Interviewer: A methionine on one of the target's helices meets three hydrophobic binder side chains. The target is a bacterial MOSC domain-containing protein, and the binder is an 89-residue minibinder.

Target: MTTTIFKINVKPDTPGEVGLPKIPVEKVMISKWGLDGDYNRFRKQKKKNDADMAVMILSIDVLDALNNEGWPVKPGDLGENLTLSNIDYSIIKIGDRINIGEVSLEISLICDPCTNLNNLPYVGKEKSTSFIKTLMKRRGWYARVLKSGKISVGDSATLIQAQ

Starting binder: SLSPLDEADLEWLTPEEREQVRQMARELQAFAERAERGEVTPEEHERVMIEYLDRAEEPVEHGGDPQSFLRLIVETMDIFQEGQRRKRQ

Co-folded model of the target and the binder:
């Protein structure tokens, strides 16, 4: 089974809206600052210009597991830019690379849950503790961008494990 | 270092629950200091964060709003990640 880009998600710069959920796009340019059209990139740059958090990646298996628990999550709801299919989380580690055509990404950090998840209507303040707890078991990854380029939904991705 | 608890976020809790949350916040501060120094493993980090989320659930079940304490947990996660990044560099 080939690792594939299932969804690409960005948060457009829309007045009056805060960071989540991200919405799907069919293709995007990726640079060292992250995905073009992703407004949260601006806040990262203002706060610290943290290239290590340029791209957030999540397996669709996480979304499936959360739906099986009764959380109606959709691609982009957890803030991920890339929702990947057919990727084995158990073997991914910091320093691994993911190549998608010309684009090369390097896994930099585990992505811990954030409080912006309270903005999801099925979570709210009342369920935020429970949601964050289940996410601690199902965390995604941040990646830095080693090579820029364009990606599209359906592109193949290759995991290259670090030594 | 962690932001202080916002006492206004705790006012619907009983005095006992409020003190319980304050004690957990003090414990998180000590843990965050260890994490900042790189003294916390990824395994310990995950275990401890889940432990504090579990311990915070009782006030939530009584109608409490856990937002101030959840922010401290998330800040602790950020501090852990910074400590790990310094170790790798």
């Amino acid at each position: 089974m080939t690792t594939t880009i299932f969804k690409i998600n960005v948060k457009p710069d829309t007045p009056g809206e805060v960071g989540l959920p991200k919405i799907p796009v069919e293709k995007v340019m990726i640079s060292k600052w992250g995905l073009d059209g992703d407004y949260n990139r601006f806040r990262k740059q203002k706060k610290k210009n943290d290239a290590d958090m340029a791209v957030m990646i999540l397996s669709i298996d996480v979304l499936d597991a959360l739906n099986n628990e009764g959380w109606p999550v959709k691609p982009g709801d957890l803030g991920e830019n890339l929702t990947l299919s057919n990727i084995d989380y158990s073997i991914i580690k910091i320093g691994d690379r993911i190549n998608i055509g010309e684009v090369s990404l390097e896994i930099s950090l585990i992505c811990d849950p954030c409080t912006n998840l309270n903005n999801l209507p099925y979570v709210g303040k009342e369920k935020s503790t429970s949601f964050i707890k289940t996410l601690m078991k199902r965390r995604g990854w941040y990646a830095r961008v080693l090579k820029s380029g364009k990606i599209s939904v359906g592109d193949s991705a290759t995991l290259i494990q670090a030594q | 270092s962690l932001s202080p608890l916002d006492e206004a976020d705790l006012e619907w809790l009983t005095p006992e629950e409020r003190e319980q949350v304050r004690q957990m916040a003090r414990e998180l501060q000590a843990f965050a200091e260890r994490a900042e120094r790189g003294e916390v493993t990824p395994e310990e980090h995950e275990r401890v964060m889940i432990e504090y989320l579990d311990r915070a659930e009782e006030p939530v079940e009584h109608g409490g709003d856990p937002q101030s304490f959840l922010r401290l947990i998330v800040e602790t996660m950020d501090i852990f990640q910074e400590g790990q990044r310094r170790k790798r560099q």

What surrounds that methionine?

Designer: That is target M136, touched by binder M49 and I50 from helix 3 and M77 from helix 4. Nearby, binder L53 and L70 rest against target I132, while binder Q81 and R85 make polar contacts farther out. All structures and binding outcomes here are computed predictions, not measurements.

Interviewer: How does V60I fare in the first trial?

Designer: It ranks lower than the start, which remains the current lead. This loop valine has no consistent target contact, and isoleucine only grazes target T129, so the contacts don't explain the drop.

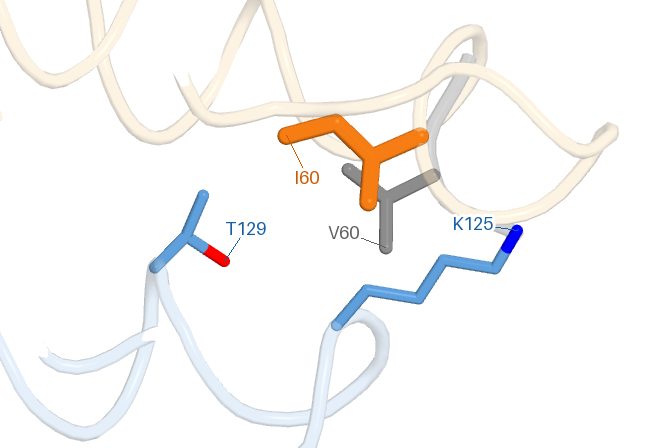
V60I near target K125 and T129, with the old side chain gray, the new one orange and target residues blue. Each close-up shows one of several predicted models, with close polar atoms joined by dashes; only those that persist from model to model count as bonds in the text.

Interviewer: What about Q67M+Q81E?

Designer: Predicted binding is far weaker. On binder helix 4, Q67 lies against target K125, and Q81 hydrogen-bonds to target D112 and the I110 backbone. The variant cannot be placed reliably. Glutamate may repel D112, but this trial doesn't separate the substitutions.

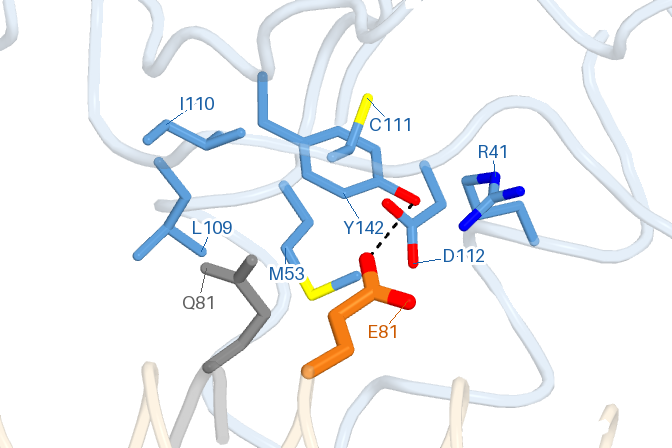
Q81E with target L109, I110 and D112.

Interviewer: And L53I?

Designer: It scores far below the current lead. Leucine fits against target I132 and K133, whereas isoleucine leaves the binding arrangement uncertain. Both are hydrophobic and equal in size, so branching closer to the backbone probably spoils the fit.

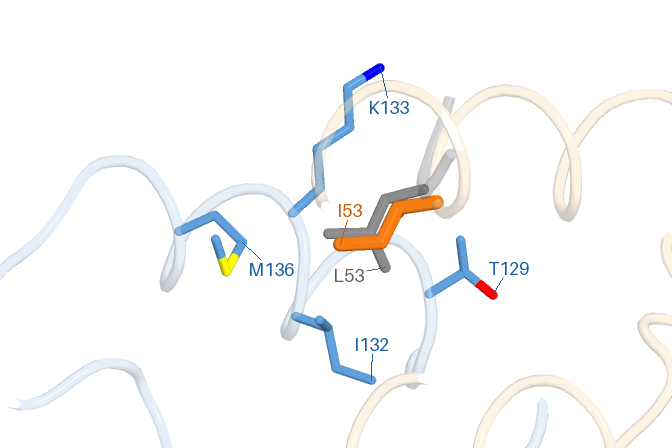
L53I with target T129, I132, K133 and M136.

Interviewer: What does L53F+R85K do?

Designer: It ranks lower. Phenylalanine keeps leucine's partners and adds target T129, but binder L70 loses target I132. On helix 4, R85 forms salt bridges with target D50 and D52, while lysine bridges only to D50 and touches target M53. Binder Q81 also loses its bond to target D112. Either substitution could be responsible.

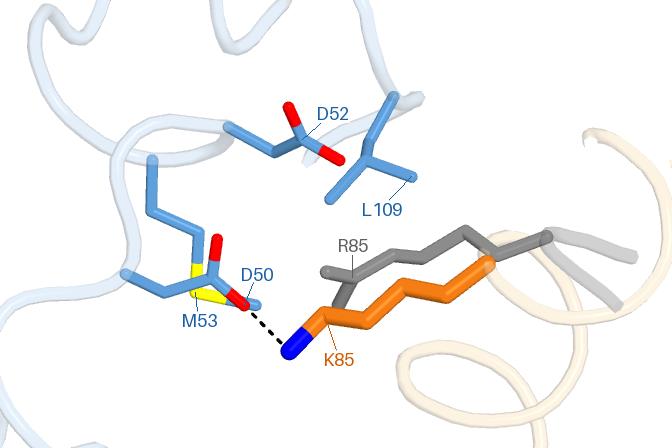
R85K with target D50, D52, M53 and L109.

Interviewer: How about I50E+L70F?

Designer: That is a far poorer predicted binder, with no dependable placement. Binder I50 normally touches target M136 and K137, and L70 sits against target S128, T129 and I132. A charge in the hydrophobic patch, an oversized ring, or both could disrupt the packing.

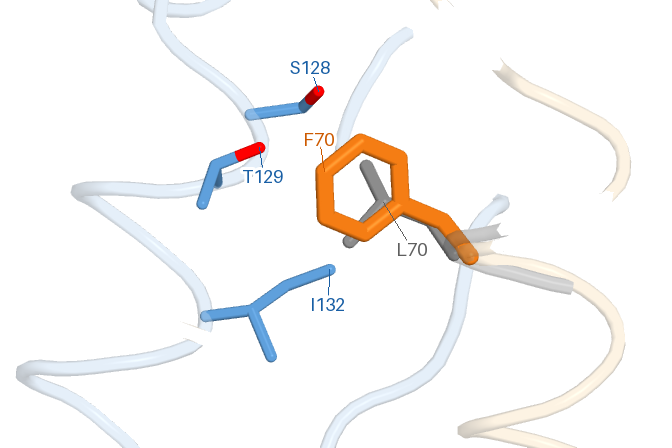
L70F overlaid on the earlier design's pose, with target S128, T129 and I132.

Interviewer: What happens with E46A+L53Y?

Designer: It ranks far lower, and its new contacts are uncertain. Alanine cannot make the salt bridge from binder E46, on helix 3, to target R139. Tyrosine brings bulk and a hydroxyl that may not suit leucine's place by target I132.

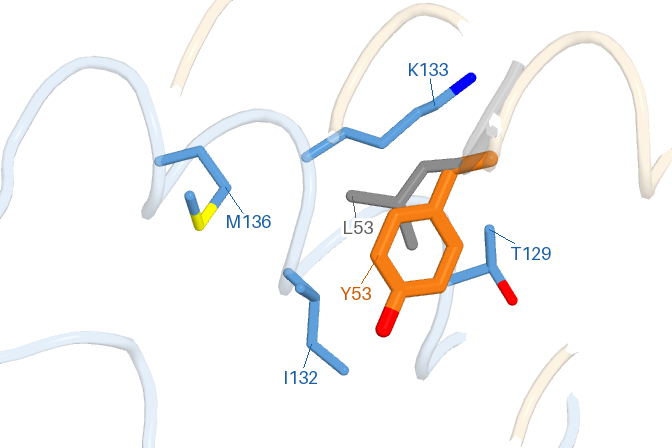
L53Y with target T129, I132, K133 and M136.

Interviewer: And I50Q+V74P?

Designer: Predicted binding is much weaker, and no convincing complex emerges. Glutamine puts a polar group where isoleucine meets target M136. Proline replaces a valine touching target C114 and T115 and, lacking a backbone amide hydrogen, may distort helix 4.

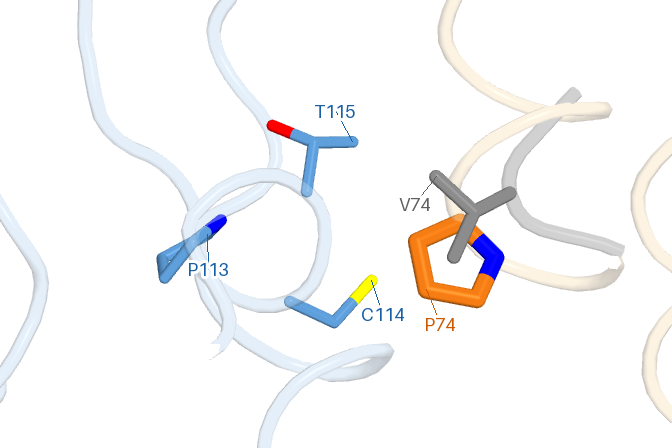
V74P with target P113, C114 and T115.

Interviewer: Where does R71Y land?

Designer: It scores above the start and becomes the current lead. Arginine at this helix 4 position has no lasting partner, while tyrosine rests on target T115, plausibly extending the packed surface with its flat ring. Elsewhere, binder D78 gains a salt bridge to target K47, and binder H45 loses its hydrogen bond to target D112.

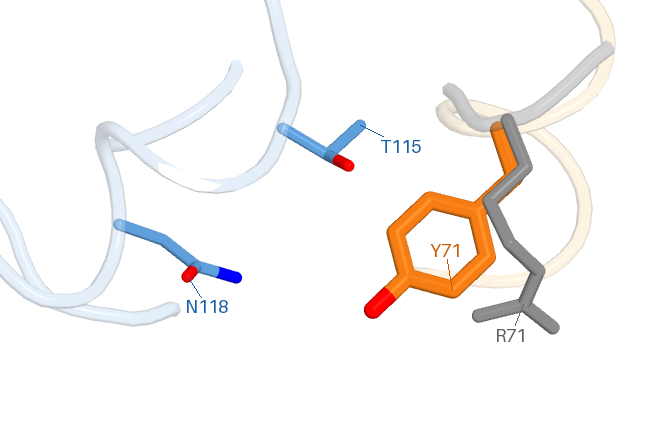
R71Y with target T115 and N118.

Interviewer: What about E46H+Q81W?

Designer: It ranks lower than the current lead. Histidine settles against target M136, which glutamate only skims here. Tryptophan still bonds to target D112, but trades the hydrogen bond to the target's I110 backbone for packing. That loss may matter, though binder E82 also loses its salt bridge to target K47.

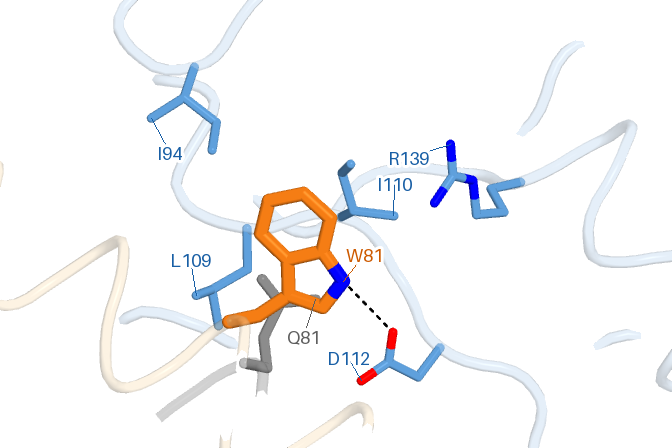
Q81W with target L109, I110 and D112.

Interviewer: How does Q67M+Q81E fare with binder Y71 in place?

Designer: Again, predicted binding is far weaker. Methionine keeps target K125 but drops glutamine's hydrogen bond to target N118. Glutamate bonds to the backbone of target D112 instead of I110, bringing two negative side chains close together. This supports the repulsion idea without isolating it.

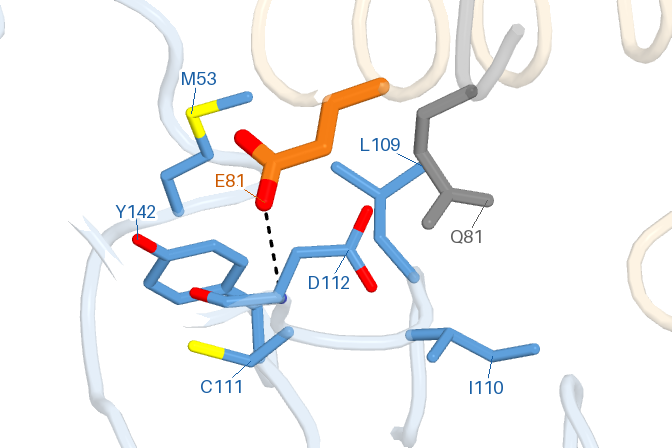
Q81E with target I110, C111 and D112.

Interviewer: And A56N+P59L?

Designer: The pair ranks higher, and both helix 3 substitutions join the current lead. Alanine merely brushes target T129, whereas asparagine's amide hydrogen-bonds to it. Binder H45 also regains target D112. Position 59 has no regular target contact either way, but replacing proline could help the helix, so the credit is unresolved.

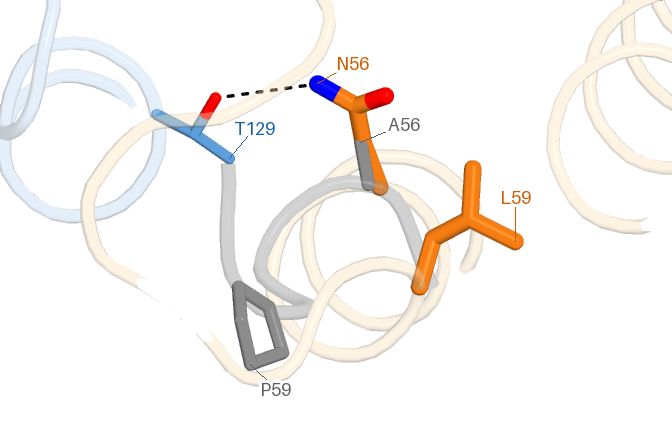
A56N+P59L with target T129.

Interviewer: What does E46Q+Y71R do?

Designer: It scores far below the current lead. Glutamine bonds to the target's M136 backbone but gives up the salt bridge to target R139. Restoring arginine removes the packing on target T115, and binder D78 loses target K47. The reversal probably contributes, given the earlier result for tyrosine alone.

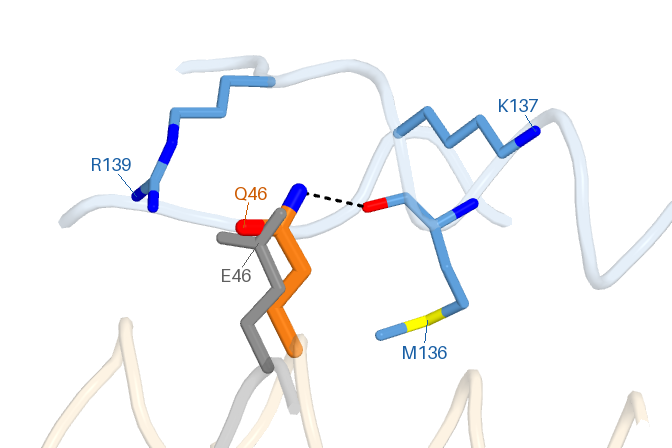
E46Q with target M136, K137 and R139.

Interviewer: How about E57F+Q81M?

Designer: It is a poorer predicted binder. On helix 3, phenylalanine exchanges a salt bridge with target K133 for glancing contacts. Methionine lacks glutamine's amide and loses the hydrogen bonds to target I110 and D112. Neither seems to pack well enough to compensate.

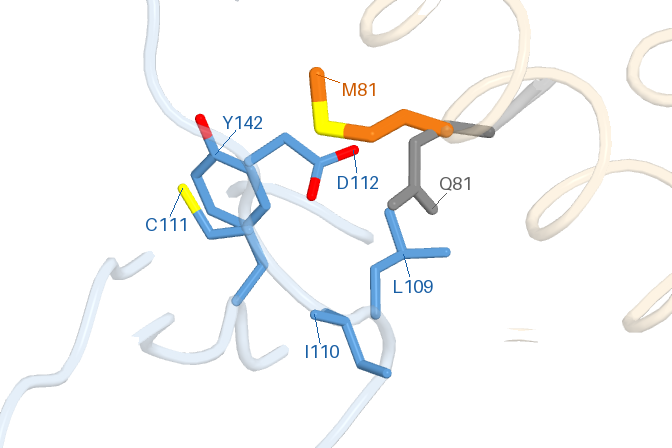
Q81M with target L109, I110, D112 and Y142.

Interviewer: And E57K+G83A?

Designer: Predicted binding is stronger, so both enter the current lead. Lysine also forgoes the bridge to target K133, but hydrogen-bonds to the target's E126 backbone. Position 83 has no settled target contact before or after, though alanine may stabilize helix 4 better than glycine. Either could explain the gain, which comes despite binder H45 and E46 losing contacts.

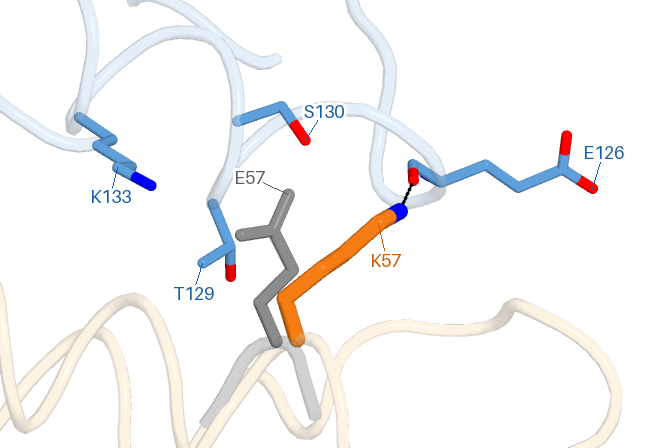
E57K with target E126, T129, S130 and K133.

Interviewer: What happens with M77Y?

Designer: It ranks far lower. Tyrosine keeps methionine's contacts with target D112 and M136 and adds P113. However, binder I50 loses target M136, binder K57 loses target E126, and binder D78 approaches the similarly charged target D112. The rigid ring probably displaces its surroundings.

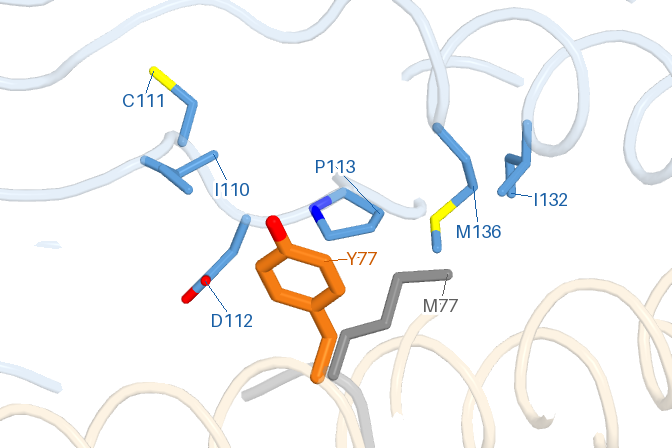
M77Y with target D112, P113 and M136.

Interviewer: Where does L53Q land?

Designer: It scores far below the current lead, with no trustworthy placement. Leucine here lies against target T129, I132 and K133, and a polar amide is presumably a poor match for their nonpolar portions.

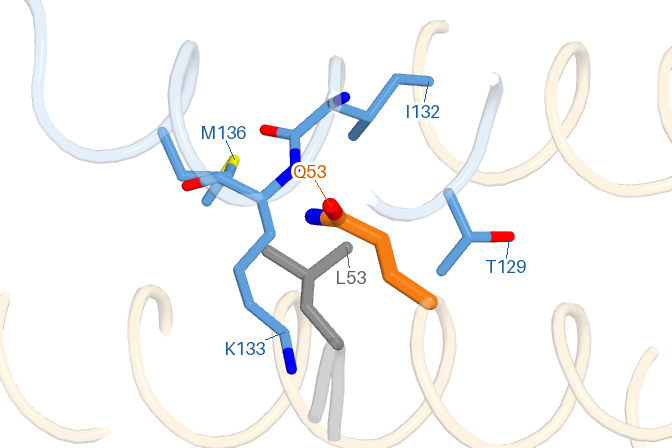
L53Q with target T129, I132, K133 and M136.

Interviewer: What about M77K?

Designer: Predicted binding is much weaker. Lysine touches target D112 without forming a salt bridge, and both it and binder I50 lose target M136. Together with the tyrosine trial, this suggests the position needs both flexibility and hydrophobicity.

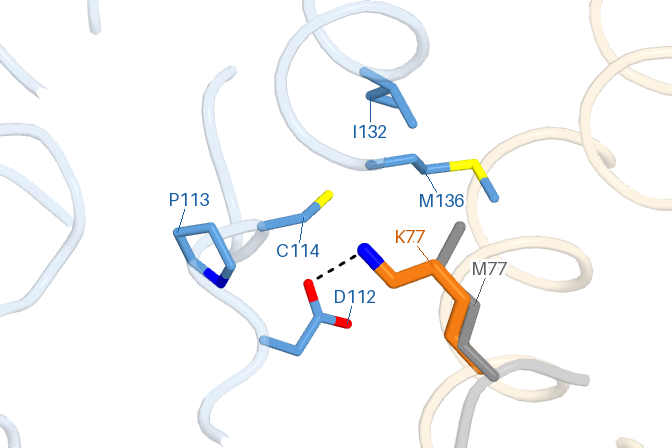
M77K with target D112, I132 and M136.

Interviewer: And D54W+K57N?

Designer: It is a far poorer predicted binder, and it docks differently. Helix 3 loses its salt bridge to target K133 and its bond to target E126. Tryptophan instead meets target L117 and K125, while asparagine bonds to the L117 backbone. The original pair may help orient the binder.

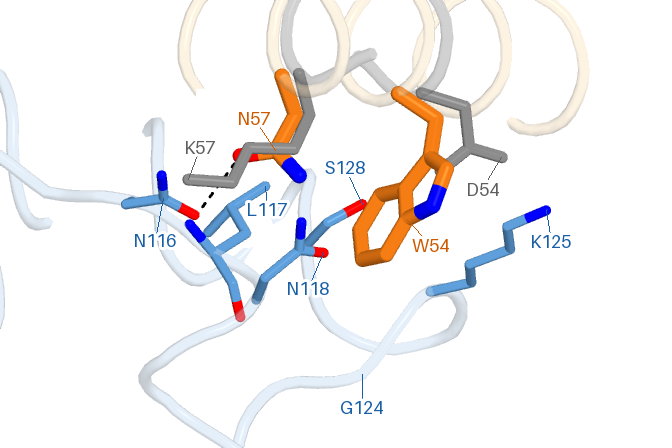
D54W+K57N with target L117, N118 and K125, the old binder overlaid on the new pose.

Interviewer: Which design ranks highest overall?

Designer: The one carrying A56N+E57K+P59L+R71Y+G83A. It scores far above the start, and its interface is predicted with confidence.

Final binder: SLSPLDEADLEWLTPEEREQVRQMARELQAFAERAERGEVTPEEHERVMIEYLDRNKELVEHGGDPQSFLYLIVETMDIFQEAQRRKRQ

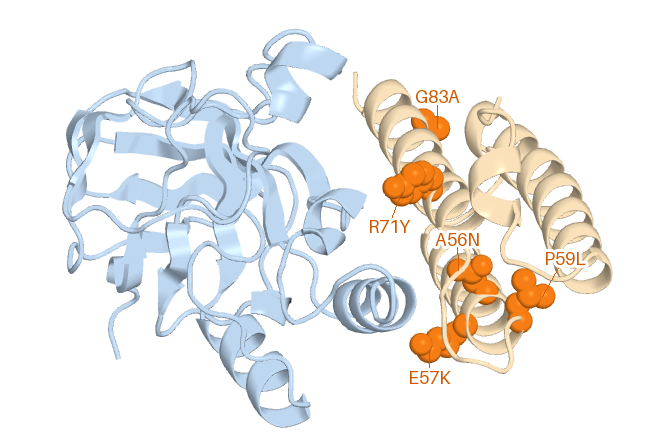
The final complex, with the target pale blue, the binder pale orange and side chains that differ from the start as orange spheres.

Interviewer: So what does this target want from a binder?

Designer: The predictions favor a closely fitted hydrophobic center, with binder M49, I50 and M77 around target M136, and binder L53 and L70 against target I132. The clearest evidence, from single substitutions, supports leucine at 53, methionine at 77, and tyrosine at 71, which joins binder V74 on target T115.

Around that center, they favor matched polar partners, although the trials at these positions involve paired substitutions. Binder amides N56, Q67 and Q81 reach target T129, N118 and the I110 backbone, respectively. Binder D54 pairs with target K133, binder K57 with the target's E126 backbone, and binder R85 with target D50 and D52.

They disfavor rings or polar groups in the center and isoleucine at 53. Less certainly, they argue against proline within helix 4 and an acid at 81, beside target D112.